User: How can a nanobody grip a site made largely of loops, with small nonpolar side chains interspersed among polar amides? The target is a DUF1573 domain-containing protein from Flavobacteriales.

Target sequence: MKKFLTFVFLAFFGVMAYAQDAQITFKAEEIDYGTIKQGADGVRIFEFTNTGKAPLVIANAYSSCGCTVPTWTNQPIAPGAKGKIEVRYDTNRVGPISKTITVQSNAKDAPTKTLRIRGTIVQ

Starting nanobody, numbered sequentially: EVQLVESGGGLVQAGGSLRLFCAASGFTISSYYMAWLRQAPGKRREWVALISPGGTTIYADSVKDRFTISRDNAKNTVSLQMNSLKPEDTAIYFCARLAALRFDLWGQGTQVTVSS

In silico complex, binder last:
């Protein structure tokens, strides 16, 4: 069966030390909004670099609630190039900010990366 | 019956051009990221070019502005136009599919030799 044989063939090559991998390195994995007023700008950016030798692809980014909406660079990121995860927090929600964003990618050592936002919204 | 078959390799003088082809069977290439990689003797396999399902292309710095990856969805093929070839471009060139965030399907490769 060619599909099975091809999978085994790729797995064999993927185990060899000569294969190049994508890697994702964030400038910061946590952003503090500080203390900001209700209705203030809720957009923050997690910048990353592809520190690997193969193209980096972001498959998904999500949070645990609708109050925190991530968007991401949906184009492949070449080795050495930068991309971003843009996060919009609903700043009409008075009180503490403590949320996580899960980023899924083809990065070899970090296929699932967790980012954090914190802060406080006051009236 | 899923496979990739490369063709178009050969011997070419420095400064010349060559076009590689990759024929896919058993799947639709437009649903996947498709890539060209290469391996020179004694070196690590390195990524060369990638095309997204939406048609976005990216290139390794060493080949940027000289190589062009393209896709023909009607023929279910990916190609690599290689211009201004240099001896350091000598390698076995592989076509690969990126699925489930890894290269899960490879061709057998085609040899490109650039003479000085």
């Amino acid at each position: 069966m060619k599909k099975f044989l091809t999978f085994v063939f790729l797995a064999f090559f993927g185990v060899m030390a000569y294969a190049q991998d994508a890697q994702i390195t964030f400038k910061a994995e946590e952003i503090d909004y500080g203390t900001i007023k209700q209705g203030a700008d809720g957009v923050r950016i997690f910048e990353f670099t592809n520190t690997g030798k193969a193209p980096l692809v972001i498959a998904n980014a999500y949070s645990s609630c609708g109050c925190t909406v991530p968007t991401w660079t949906n184009q492949p990121i070449a080795p050495g190039a930068k991309g971003k995860i843009e996060v919009r927090y609903d700043t009409n929600r008075v009180g503490p900010i403590s949320k996580t964003i899960t980023v899924q990618s083809n990065a070899k050592d970090a296929p699932t990366k967790t980012l954090r936002i914190r802060g406080t919204i006051v009236q | 019956e899923v496979q990739l078959v490369e063709s178009g390799g050969g011997l070419v003088q420095a400064g010349g051009s060559l076009r590689l082809f990759c024929a896919a069977s058993g799947f639709t290439i437009s649903s996947y990221y498709m890539a060209w990689l290469r391996q020179a003797p004694g070196k690590r396999r390195e990524w060369v070019a990638l095309i997204s399902p939406g048609g976005t292309t990216i290139y390794a710095d060493s080949v940027k502005d000289r190589f062009t990856i393209s896709r023909d969805n009607a023929k279910n093929t990916v190609s690599l136009q290689m211009n201004s070839l240099k001896p350091e471009d000598t390698a076995i060139y592989f076509c690969a599919r990126l699925a489930a965030l890894r290269f899960d399907l490879w061709g057998q490769g085609t040899q490109v030799t650039v003479s000085s």

Model: It has to cover nonpolar surface without burying polar groups unpaired. Every structure and binding outcome here is computed, not measured.

User: Do F103Y and D104G, in CDR3, strengthen the binder's hold?

Model: No, predicted binding stays roughly where it was. Neither original residue makes steady contact. Y103 only grazes target P55, G104 stays clear, and the shifted pose brings binder S52 against target P76. The starting design remains the current lead.

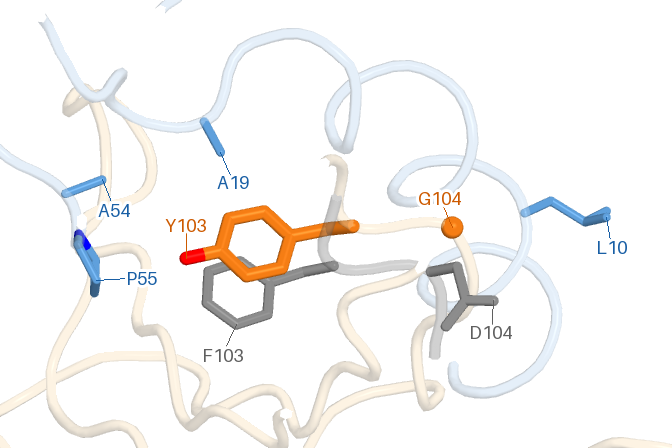
F103Y and D104G with target A19, A54 and P55, old side chains in gray, new in orange and target residues in blue. These views use one predicted model apiece and draw its polar contacts as dashes; the text follows the consensus of the predictions, so the two can differ.

User: Does L98F, in CDR3, improve binding?

Model: Yes, in the prediction. Leucine only brushes target V57 and N106, whereas phenylalanine packs against both as the pose adjusts. The larger ring probably fills a gap. This candidate becomes the current lead.

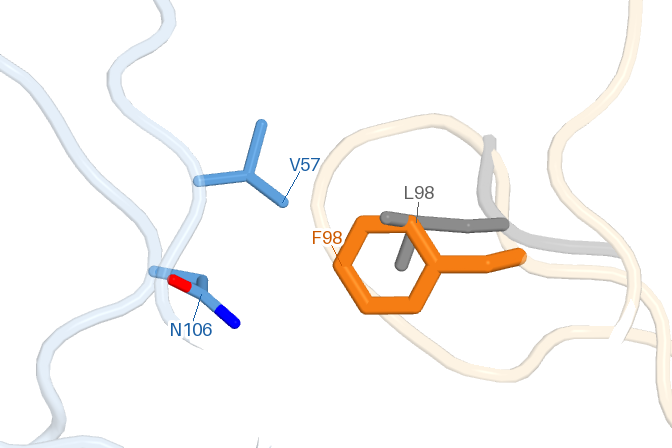
L98F with target V57 and N106.

User: What is your estimate for Y33L in CDR1 with T57A in CDR2?

Model: They strengthen binding, by this estimate, and both carry forward. L33 rests on target P76 as tyrosine did, and binder position 57 has no steady contact before or after. The contacts don't explain the gain, and neither substitution can take sole credit.

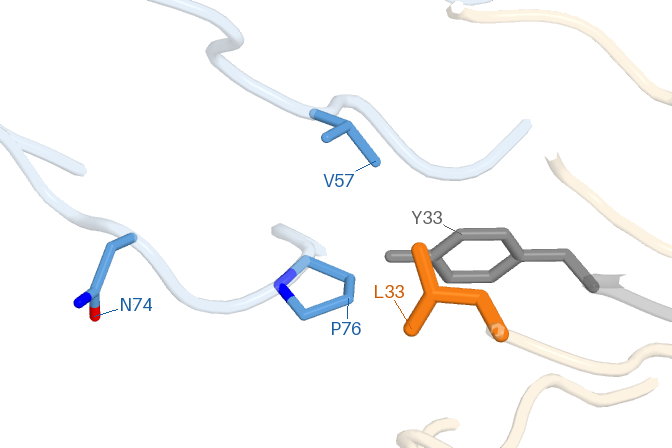
Y33L with target V57, N74 and P76.

User: Does the CDR2 variant L50F bind less or more avidly than the current lead?

Model: Less avidly, as modelled. Phenylalanine keeps leucine's contacts with target P55 and P76 and adds V57, but the pose moves. The ring may be too bulky to sit comfortably against the prolines. L50 stays.

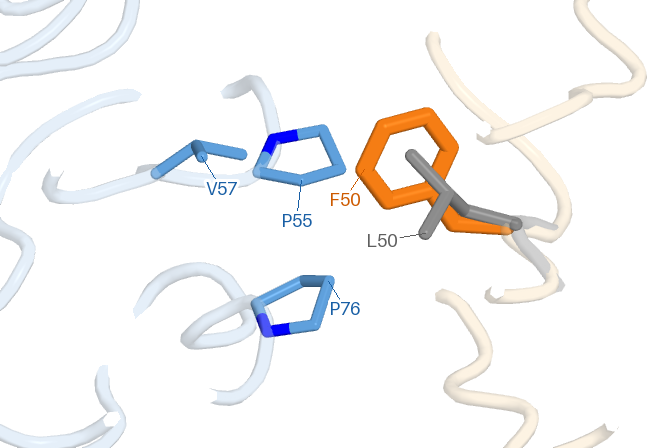
L50F with target P55, V57 and P76, the old binder laid onto the new pose.

User: Does L101S, in CDR3, tighten the hold?

Model: No, predicted binding gets much weaker. Leucine spans target V57, A59, S105 and N106, while serine reaches only N106. The shifted pose gains contacts elsewhere, but these apparently cannot replace the lost nonpolar packing.

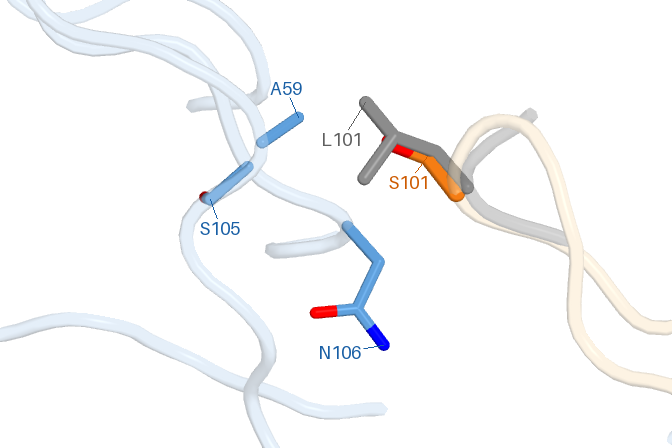
L101S with target A59, S105 and N106, the old binder laid onto the new pose.

User: Do I58D in CDR2 and F98I in CDR3 improve binding?

Model: No, they make predicted binding far worse, and no reliable pose emerges. I58 had covered target P55, P76 and A78, and F98 had covered V57 and N106. A charge on a nonpolar patch and the loss of a ring could each be costly.

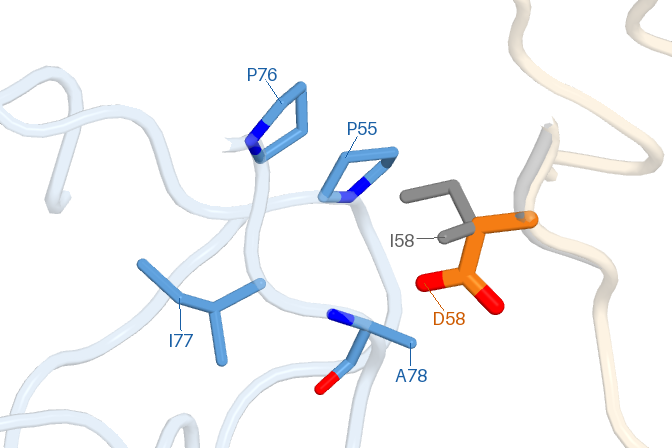
I58D with target P55, P76, I77 and A78, the variant laid onto the earlier pose.

User: Would you estimate that L101Y strengthens, weakens or preserves binding?

Model: Weakens it, by this estimate. Tyrosine retains target A59 and N106 but loses V57 and S105, and new hydrogen bonds elsewhere don't compensate. A flat ring seems to fit this surface less well than branched leucine.

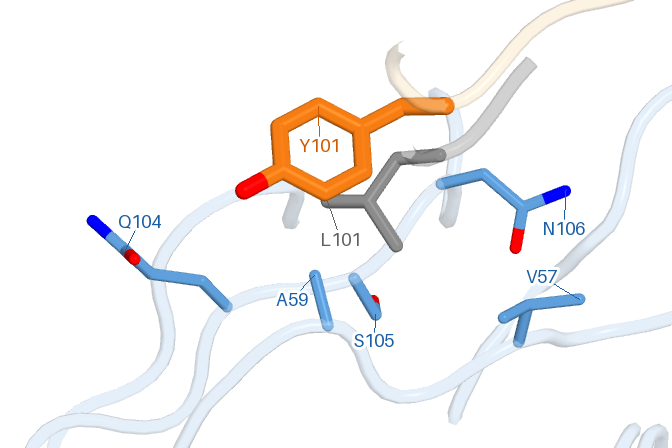
L101Y with target V57, A59, S105 and N106.

User: Is the I58V variant a less or more avid binder?

Model: Less avid, in the prediction. Valine keeps target A78 but loses P55 and P76. Isoleucine's one extra carbon likely supplies the reach to both prolines.

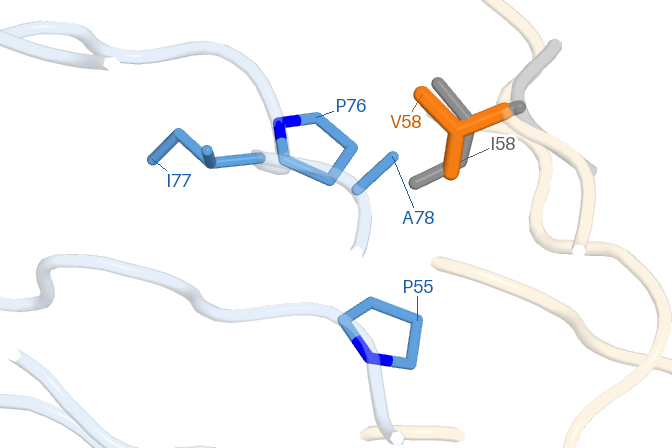
I58V with target P55, P76 and A78.

User: Does R102K, in CDR3, strengthen the hold?

Model: No, computed binding is about the same. Arginine has no steady contact, and lysine merely skims target Q20, keeping the positive charge at the interface's edge. The current lead stands.

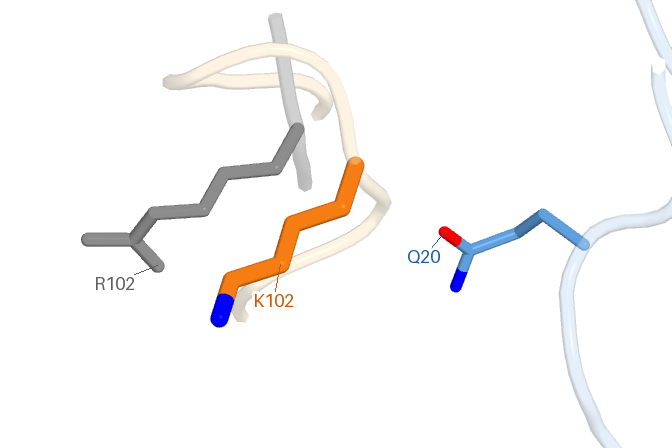
R102K with target Q20.

User: Do F98L and L101F together improve binding?

Model: No, the prediction is far worse. L98 again only brushes target V57 and N106, while F101 loses V57 and A59 and just grazes S105 and N106. Swapping the ring and the leucine loosens both contacts, so placement appears to matter beyond overall hydrophobicity.

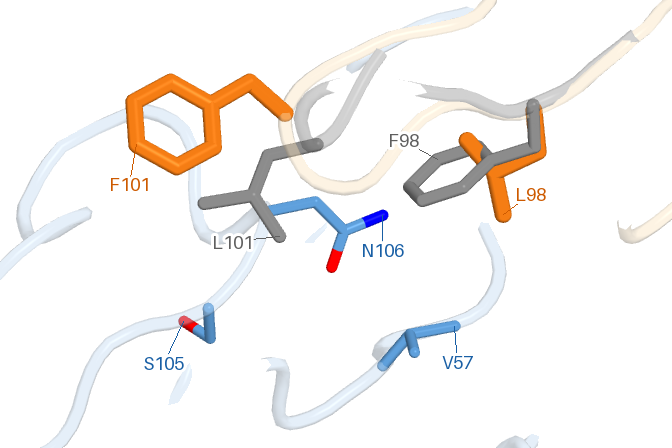
F98L and L101F with target V57, S105 and N106, the old binder laid onto the new pose.

User: What is your estimate for L33Y with I58F?

Model: They weaken binding, by this estimate. The binder repositions: Y33 leaves target P76 for Q20, A54 and P55 and hydrogen-bonds to N106, while F58 leaves the prolines and A78 for V57, A59 and N106. Binder F98 and L101 both lose target N106, and L101 loses S105 too. The new arrangement seems a poor trade, though neither substitution can be singled out.

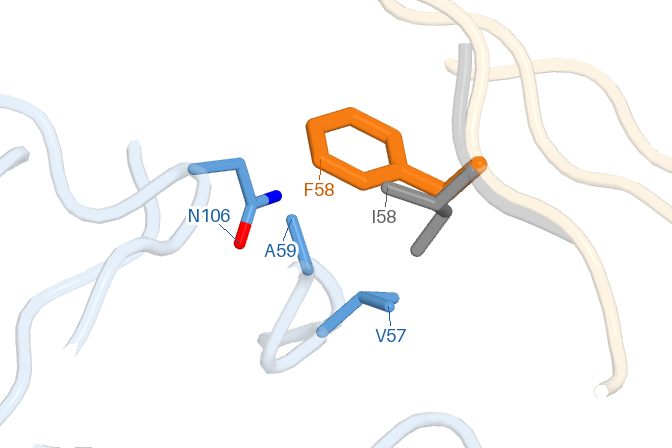
I58F with target V57, A59 and N106, the old binder laid onto the new pose.

User: Does the L50V variant bind less or more avidly?

Model: More avidly, as modelled, and it becomes the current lead. Valine still packs against target P55 and P76. In the shifted pose, binder W47 hydrogen-bonds to target Q20 and the K53 backbone, and binder T56 meets target Q75. Given phenylalanine's result here, a smaller side chain may let its neighbors settle better.

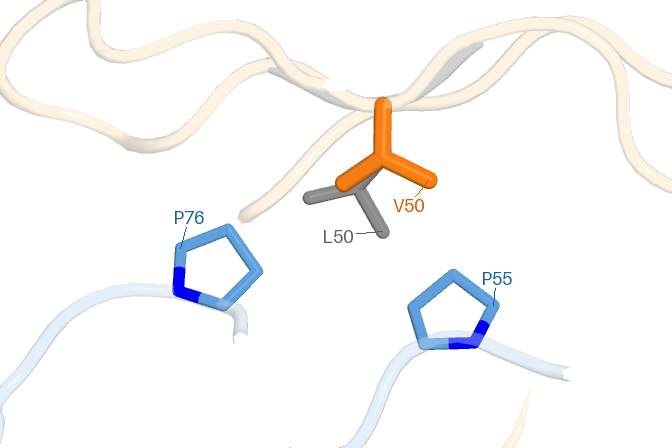
L50V with target P55 and P76, the old binder laid onto the new pose.

User: Do I58Q and F103L strengthen the hold?

Model: No, predicted binding gets much weaker, with no dependable pose. Glutamine puts a polar amide where isoleucine covered target P55, P76 and A78, while F103 had no steady contact to lose. Either substitution could be responsible.

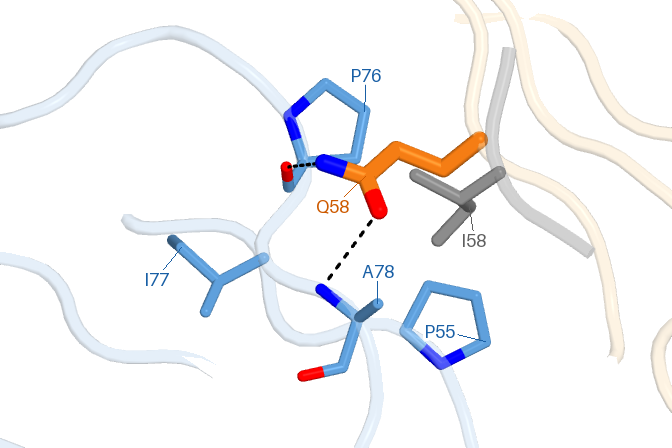
I58Q with target P55, P76 and A78.

User: Does F103N alone improve binding?

Model: No, it makes predicted binding far worse. Neither residue touches the target steadily, so direct contacts don't explain this. The ring might support CDR3's shape, which would fit tyrosine being tolerated earlier.

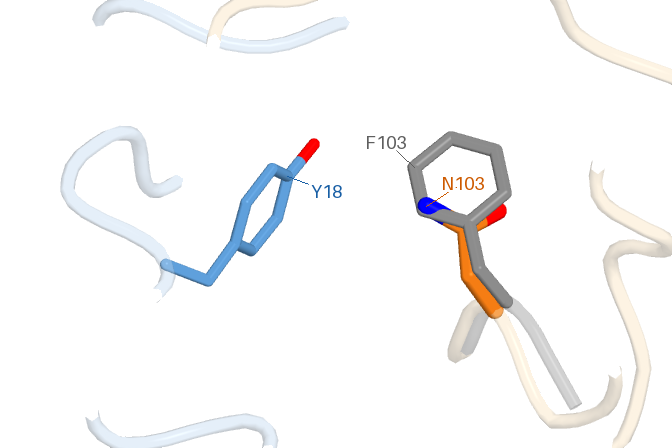
F103N with target Y18.

User: Would you estimate that F98R strengthens, weakens or preserves binding?

Model: Weakens it greatly, by this estimate. Phenylalanine lay against target V57 and N106, and with arginine no trustworthy pose is found. Burying a charge beside valine is probably unfavorable.

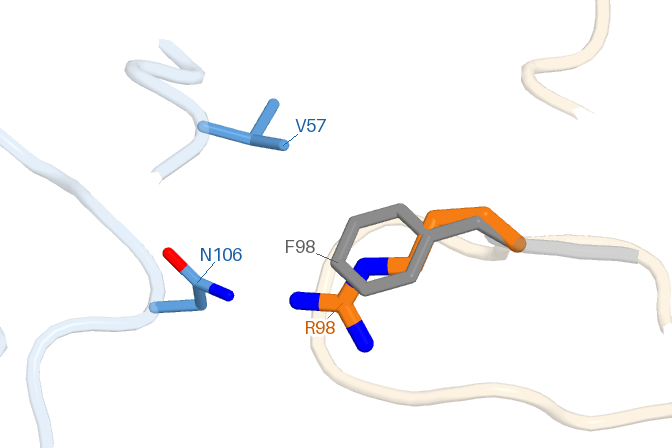
F98R with target V57 and N106, the variant laid onto the earlier pose.

User: Does the F103A variant bind less or more avidly?

Model: Far less avidly, in the prediction. Position 103 makes no steady contact either way, yet binder F98 loses its packing on target V57 and N106. That again suggests the ring at 103 holds CDR3 in place.

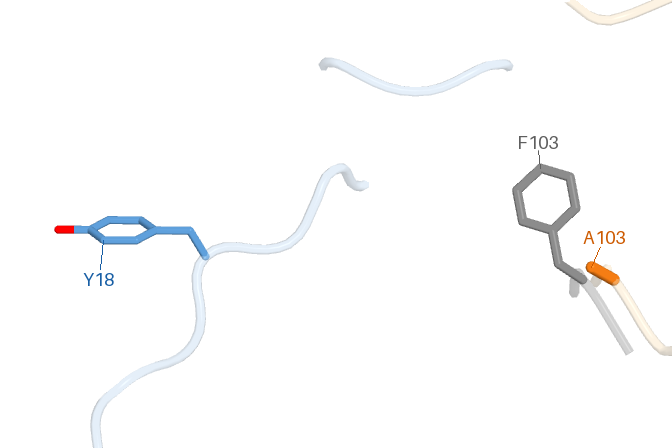
F103A with target Y18.

User: Which design comes out best overall?

Model: The one carrying Y33L, L50V, T57A and L98F. It is predicted to bind far better than the start, with moderate confidence in the interface.

Final sequence: EVQLVESGGGLVQAGGSLRLFCAASGFTISSYLMAWLRQAPGKRREWVAVISPGGTAIYADSVKDRFTISRDNAKNTVSLQMNSLKPEDTAIYFCARFAALRFDLWGQGTQVTVSS

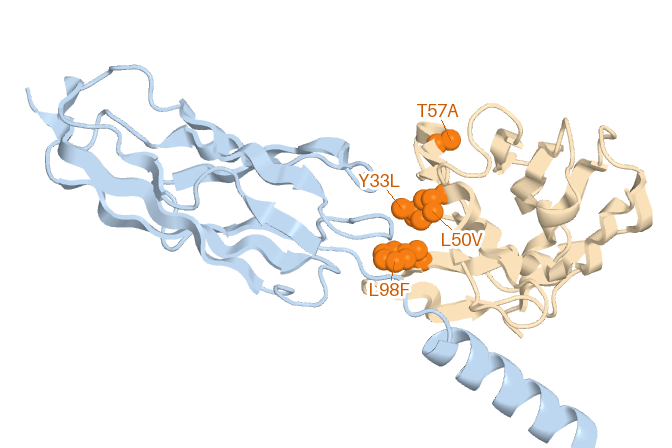
The final complex, target in pale blue and binder in pale orange, with side chains that differ from the start as orange spheres.

User: What does this target want from a binder?

Model: The predictions favor well-fitted nonpolar side chains on two patches. Target P55, P76 and A78 take isoleucine at binder position 58, with compact valine at 50 against the prolines. L33 also rests on P76, though its benefit is not separated from T57A. Target V57, A59, S105 and N106 take phenylalanine at 98 and leucine at 101. Around these, binder W47 packs on target P55 and P79 and hydrogen-bonds to Q20 and K53, while binder T56 hydrogen-bonds to target Q75.

They also favor keeping an aromatic ring at 103, despite its lack of steady contact. They disfavor a ring at 50 or 101, serine at 101, arginine at 98 and shortening 58 to valine. Polar, charged or aromatic residues at 58 also look unfavorable, though these appear only alongside other substitutions.